The target is a DUF2378 family protein from Deltaproteobacteria bacterium RBG_16_71_12.

Target sequence: MSGEPRIRAGYSKASLMAVARLGPRVQRAVHAALPDILDVVRNAGHGDWLPVDFNVRVVREVCKAAGPSALRDWHRRTVFDAVQGPLLQPLWSAVVNLFGLTPSMTLRRAPLGWELVYRDCGLLTVVPRGANEMQLRVEGACQAFLDDVDYVEWICGGVEAAVDLGGARGIVYANIDRPGRRLELEVRW

Starting binder: DRRLRRLLRLYRLVLRAIRRRAREVRRVRRSRGRRSSRRRRRRLERERDRDLDKAFKIIMEMIILL

Here is the predicted structure of the unmutated complex.
Amino acid sequence: MSGEPRIRAGYSKASLMAVARLGPRVQRAVHAALPDILDVVRNAGHGDWLPVDFNVRVVREVCKAAGPSALRDWHRRTVFDAVQGPLLQPLWSAVVNLFGLTPSMTLRRAPLGWELVYRDCGLLTVVPRGANEMQLRVEGACQAFLDDVDYVEWICGGVEAAVDLGGARGIVYANIDRPGRRLELEVRW
Amino acid sequence: DRRLRRLLRLYRLVLRAIRRRAREVRRVRRSRGRRSSRRRRRRLERERDRDLDKAFKIIMEMIILL
């Protein structure tokens, strides 16, 4: 039996701050639609676990205000820019200089990132496919991932950022297997 | 805050260790040629994966704190 699906509060805070990237009109619309959730997320400690629904509803309101086609690129750019910012960029540069990174190397660490962000939302694993292809699979996916195609689009943006950080440009094709309770992400670059 | 300060300290230590290791790896590549055993190659790959896991974990934790 799994517990209630959760997201790390720090990631929810980062998602809310990132709404500003979509402009003041979108930000005002999202903030006006979610006053109670904003208060809860702002007051939570960064390490707290919040219901995943709080993040799902933020993404849904962004979709209403900015359109569904904005969700993937919004998350993709947010993650990429966070890693390439002045605080983290020295560590990232050292890793690139020492090892040379590929999308396969960054994607193989996606399960580590998943477990820091989500709890009781399903288990993310890596299935190798080929030189320029990989599958990420969420087994036992929580109902929010099975029901909300817009949220899955947002998740795809984060995975595409991992490919960008590995030095290539790629795309994610999502498949939601509701009977199997599985999210399948085919990653190509 | 206390958690952030701890994480920044760990970040600096890992960054120094990775940079030192990068210099050591470059030196070894130039001096030893191509005669590596399969066992030595697997050890180097495990060390790389450990360093990558540490770096990625720190990056994700800092994104969460930012």

All structures and binding changes here are computational predictions, not observations.

The first candidate is Phe56Ser, in the binder's second helix, where the phenylalanine rests against target Trp92, Thr106 and Arg109. The predicted outcome is essentially no change in affinity. Serine touches only Arg109, while binder Leu52 picks up target Leu101. The contacts do not explain why losing the ring costs so little. The starting design remains the current lead.

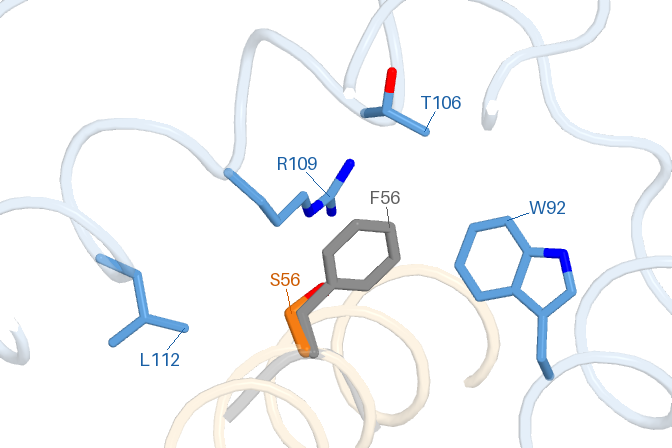
Phe56Ser beside target Trp92, Thr106, Arg109 and Leu112, with the old side chain gray, the new one orange and target residues blue. In every panel, a dashed line is a polar contact in that particular model; the text goes by what most predictions agree on, which may be fewer bonds.

Leu66Tyr alters the binder's last residue, which lies against target Leu87. Were the binder to take it on, predicted binding would hardly change. Tyrosine meets the same leucine, so its extra bulk seems to add little, and Leu66 stays.

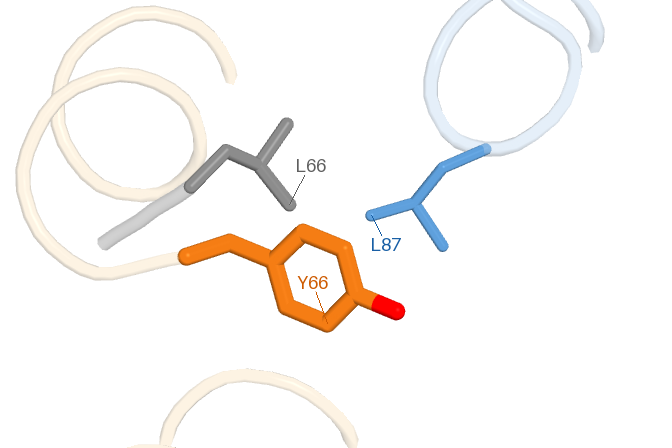
Leu66Tyr with target Leu87.

Val25Leu lengthens a first-helix side chain that touches target Leu98. The model judges it neutral for binding. Leucine reaches target Phe99 instead, while binder Asp51 loses touch with that ring. This looks like an even trade, and it is not kept.

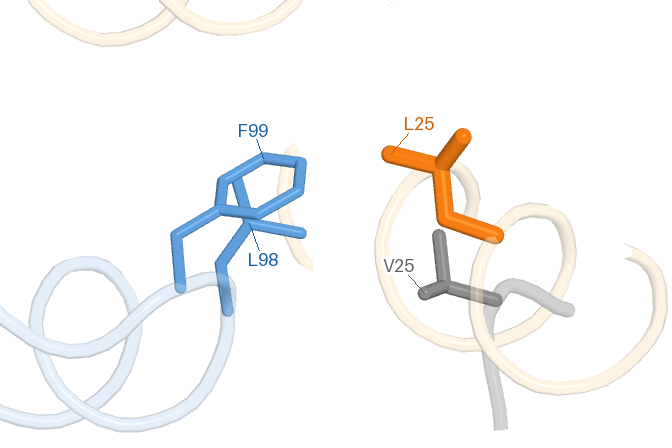
Val25Leu with target Leu98 and Phe99.

Near the end of the second helix, Ile64Tyr replaces a residue nestled against target Arg8, Gly10 and Leu116. One would expect this variant to bind about as tightly as the current lead. The ring exchanges those partners for the target's Tyr11, and binder Ile59 and Ile63 gain target Val83. Gains and losses may cancel, and the lead is unchanged.

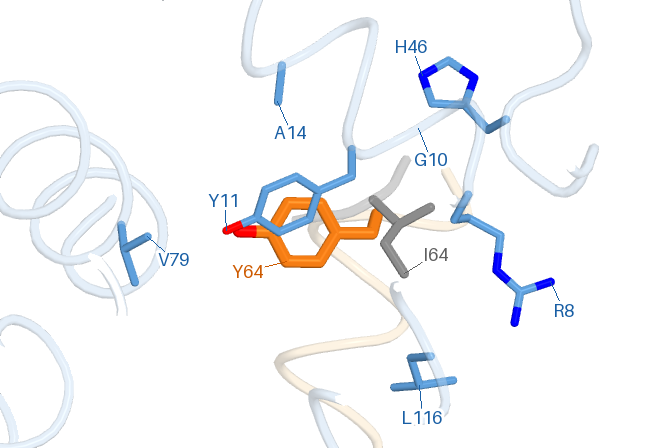
Ile64Tyr among target Arg8, Gly10, Tyr11, His46 and Leu116.

Asp51Asn removes the charge from a second-helix residue lying against target Phe99. Should it be made, recognition of the target is predicted to continue much as before. Asparagine keeps that contact but is still polar, and probably suits an aromatic neighbor no better. It is set aside.

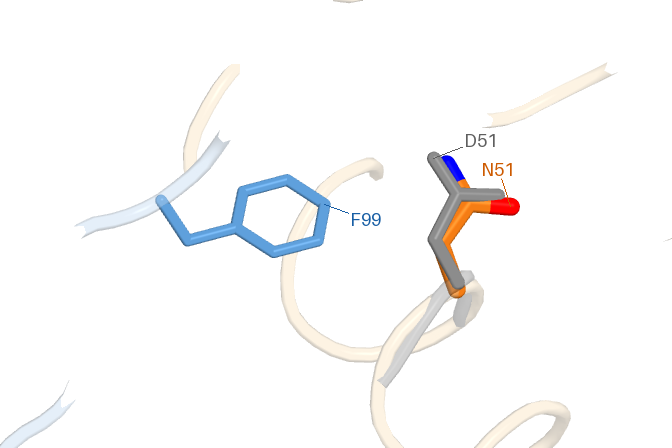
Asp51Asn with target Phe99.

Leu65Ile comes at the end of the second helix, where leucine leans on target His46 and hydrogen-bonds to it through the backbone. The prediction is no appreciable change in affinity. Isoleucine gives up the packing but keeps the hydrogen bond, which needs no particular side chain. Leu65 is retained.

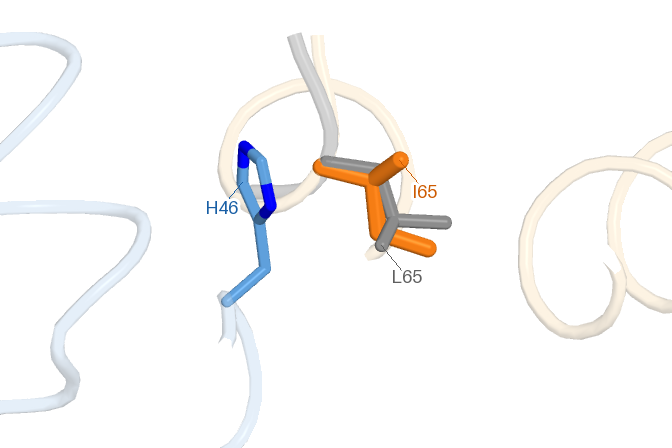
Leu65Ile with target His46.

Asp51Leu returns to the aspartate beside target Phe99. With this replacement, the modelled result would be an improvement in binding. Leucine only grazes Phe99, and binder Ile59 gains target Val83, while binder Ala22 and Ala55 loosen their hold on target Leu98 and Leu91. Since asparagine made no difference, the benefit probably comes from placing a nonpolar side chain by a hydrophobic surface, rather than from charge removal alone. This candidate becomes the current lead.

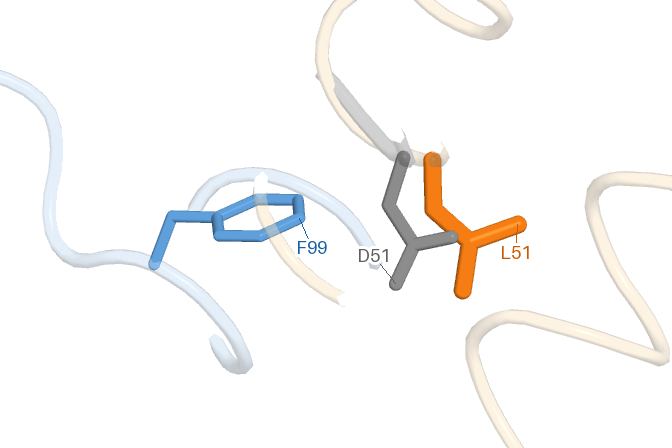
Asp51Leu with target Phe99.

One helical turn along, Ala55Tyr enlarges a residue that only brushes target Leu91 and Val95. The computed verdict is destabilizing for binding. Tyrosine packs against target Leu91, Trp92 and Val95 and hydrogen-bonds to the backbone of Leu91 and Trp92. However, binder Tyr11 loses its hydrogen bond to Leu91, and binder Ile18 and Ile58 lose target Ala94 and Leu91, respectively. The large ring may make its own contacts at its neighbors' expense, and it is dropped.

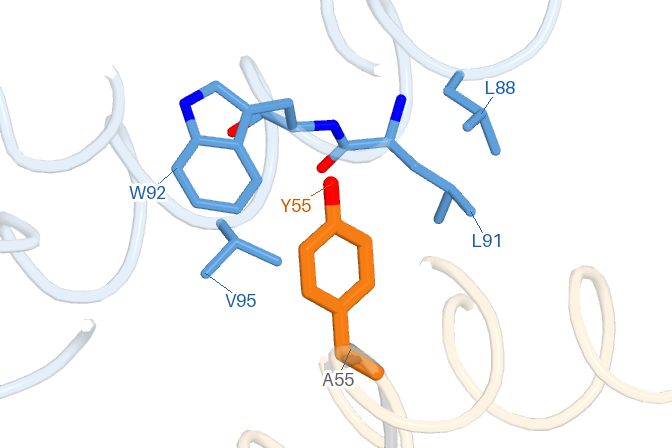
Ala55Tyr among target Leu88, Leu91, Trp92 and Val95.

Arg19Leu changes a first-helix residue with no lasting contact with the target. The variant is expected to bind roughly as tightly as the current lead. Leucine just skims target Ala94, and binder Ala22 regains target Leu98. The position seems too peripheral for added hydrophobicity to matter, so arginine stays.

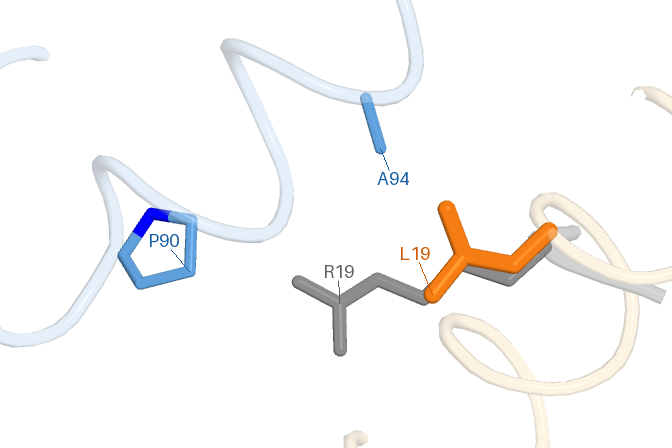
Arg19Leu near target Pro90 and Ala94.

Ala55Ile revisits the alanine lying loosely by target Leu91 and Val95. Should it be made, predicted recognition of the target improves greatly. Isoleucine packs against target Phe99, and the first helix settles differently: binder Arg3 meets target His46, Val14 meets target Leu91, and the binder's Tyr11 trades its hydrogen bonds to the target backbone for packing against Leu87. A medium-sized, branched side chain plausibly fills space that alanine leaves empty, without the crowding suspected for tyrosine. The current lead now carries Asp51Leu/Ala55Ile.

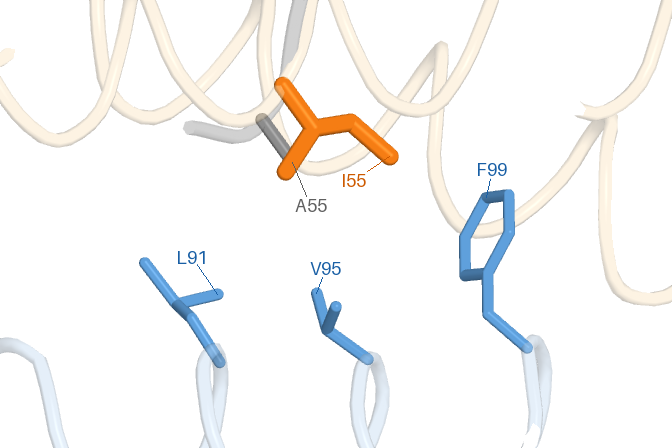
Ala55Ile with target Leu91, Val95 and Phe99.

Lys57Met uncharges a second-helix residue that lies against target Leu112. The predicted outcome is a large loss of affinity. Methionine leaves Leu112 and only brushes target Leu116, and the newly acquired packing of binder Arg3, Tyr11 and Val14 disappears. Lysine may suit this spot because its carbon chain can cover a leucine while its charged tip stays in water. It is kept.

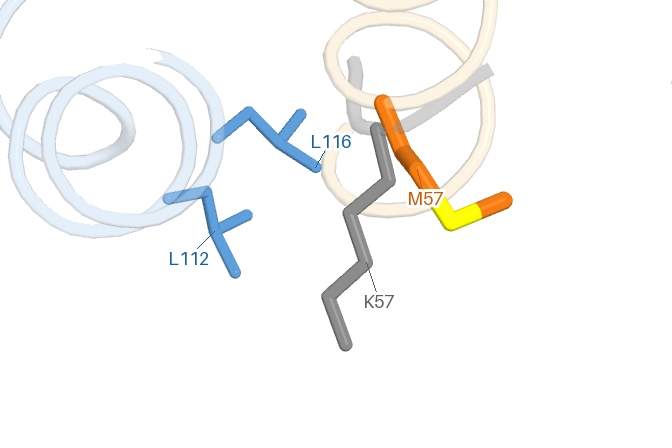
Lys57Met with target Leu112 and Leu116.

Tyr11Phe removes the hydroxyl from the binder's first-helix tyrosine, which sits against target Leu87 and Leu91. Were the binder to adopt it, the computed result would be a severe loss of binding. Phenylalanine holds only Leu91, binder Ile18 slips from target Leu91 and Ala94 toward Leu98, and binder Arg3 leaves target His46. The hydroxyl may help position the helix, although it makes no steady hydrogen bond to the target in the current lead, so the cause is uncertain. Tyrosine stays.

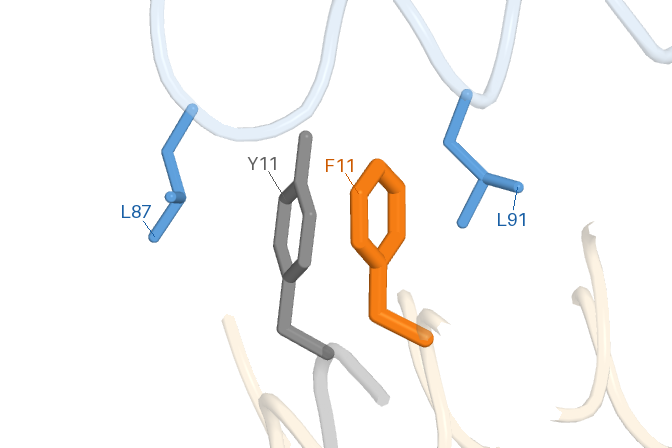
Binder Tyr11Phe with target Leu87 and Leu91.

Ile64Leu moves the branch point of a side chain now touching target Arg8 and Leu116. The modelled effect on binding is neutral. Leucine keeps both partners and adds the target's Tyr11. As with tyrosine earlier, the position appears tolerant of different hydrophobic shapes, and the lead is unchanged.

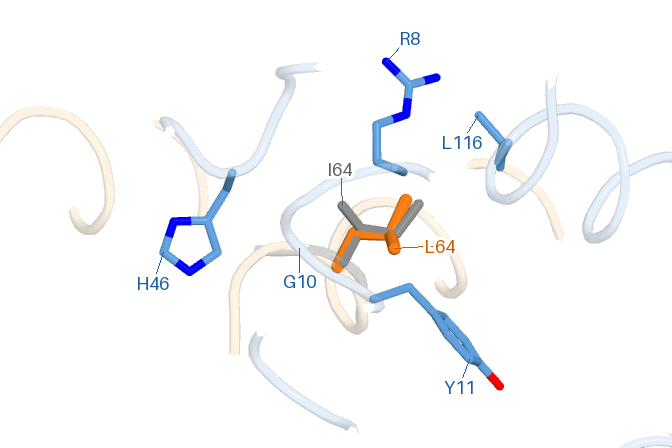
Ile64Leu among target Arg8, Gly10, Tyr11, His46 and Leu116.

Leu66Met alters the terminal residue, which now makes only glancing contact with target His46, Ala82, Leu87 and Leu88. One would expect binding about as tight as the current lead's. Methionine settles more closely on Leu87 and Leu88, but packing at a chain end, which is often mobile, may be worth little. It is not carried forward.

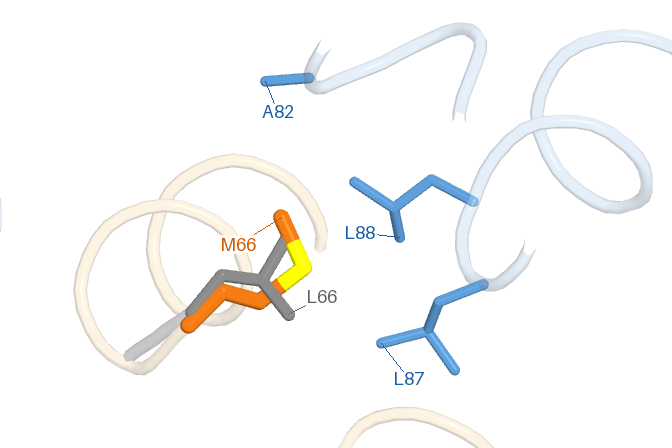
Leu66Met with target Ala82, Leu87 and Leu88.

Leu4Arg puts a charge near the start of the first helix, at a position with no persistent target contact. With this replacement, recognition of the target is predicted to deteriorate sharply. Arginine makes no stable contact either, yet binder Arg3, Tyr11 and Ile18 lose target His46, Leu87 and Leu91, respectively. Direct contacts cannot explain this; another positive charge in an arginine-rich helix may disturb its shape or placement. The replacement is discarded.

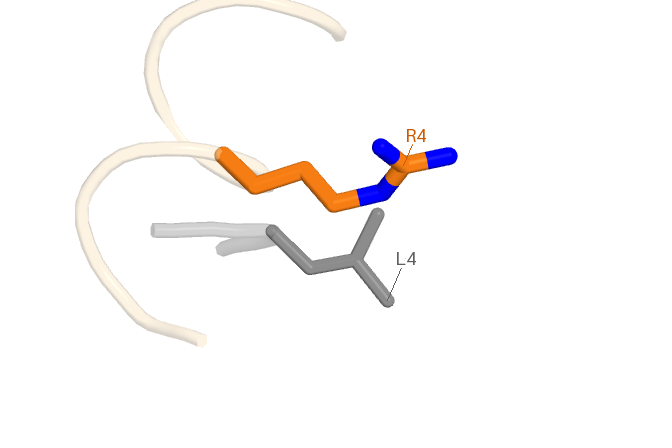
Leu4Arg, with no target residue close enough to be drawn.

The best design overall is Asp51Leu/Ala55Ile, which has a confidently modelled interface and is predicted to bind far better than the starting binder.

Final binder: DRRLRRLLRLYRLVLRAIRRRAREVRRVRRSRGRRSSRRRRRRLERERDRLLDKIFKIIMEMIILL

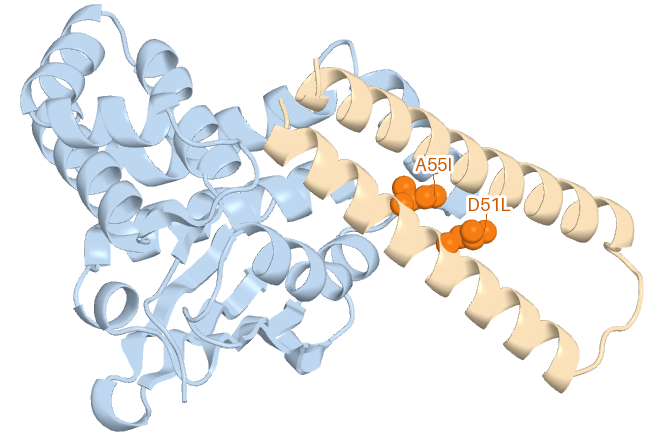
The final complex, with the target pale blue, the binder pale orange and the side chains of Leu51 and Ile55 as orange spheres.

For this target, the predictions favor two helices covering a largely hydrophobic surface. Around target Phe99, they prefer medium-sized aliphatic side chains at binder positions 51 and 55, flanking Leu52. The binder's first helix covers target Leu87, Leu91, Ala94 and Leu98 with Tyr11, Val14, Leu15, Ile18 and Val25, while its Arg21 hydrogen-bonds to the backbone of Leu98. On the second helix, Ile59, Met60, Met62 and Ile63 provide nonpolar packing against target Leu87, Leu88, Trp92 and Leu116. Binder Asp49 and Asp53 form salt bridges with target Arg109, although these and many of the packing residues were never varied.

The predictions also favor keeping the binder's Tyr11, Lys57 and Leu4, even though Leu4 has no steady partner on the target. Binder positions 19, 25, 56 and 64 to 66 accept the alternatives tried without clear benefit. The choices the models disfavor are aspartate or asparagine at 51, alanine or a bulky tyrosine at 55, phenylalanine at 11, methionine at 57 and arginine at 4.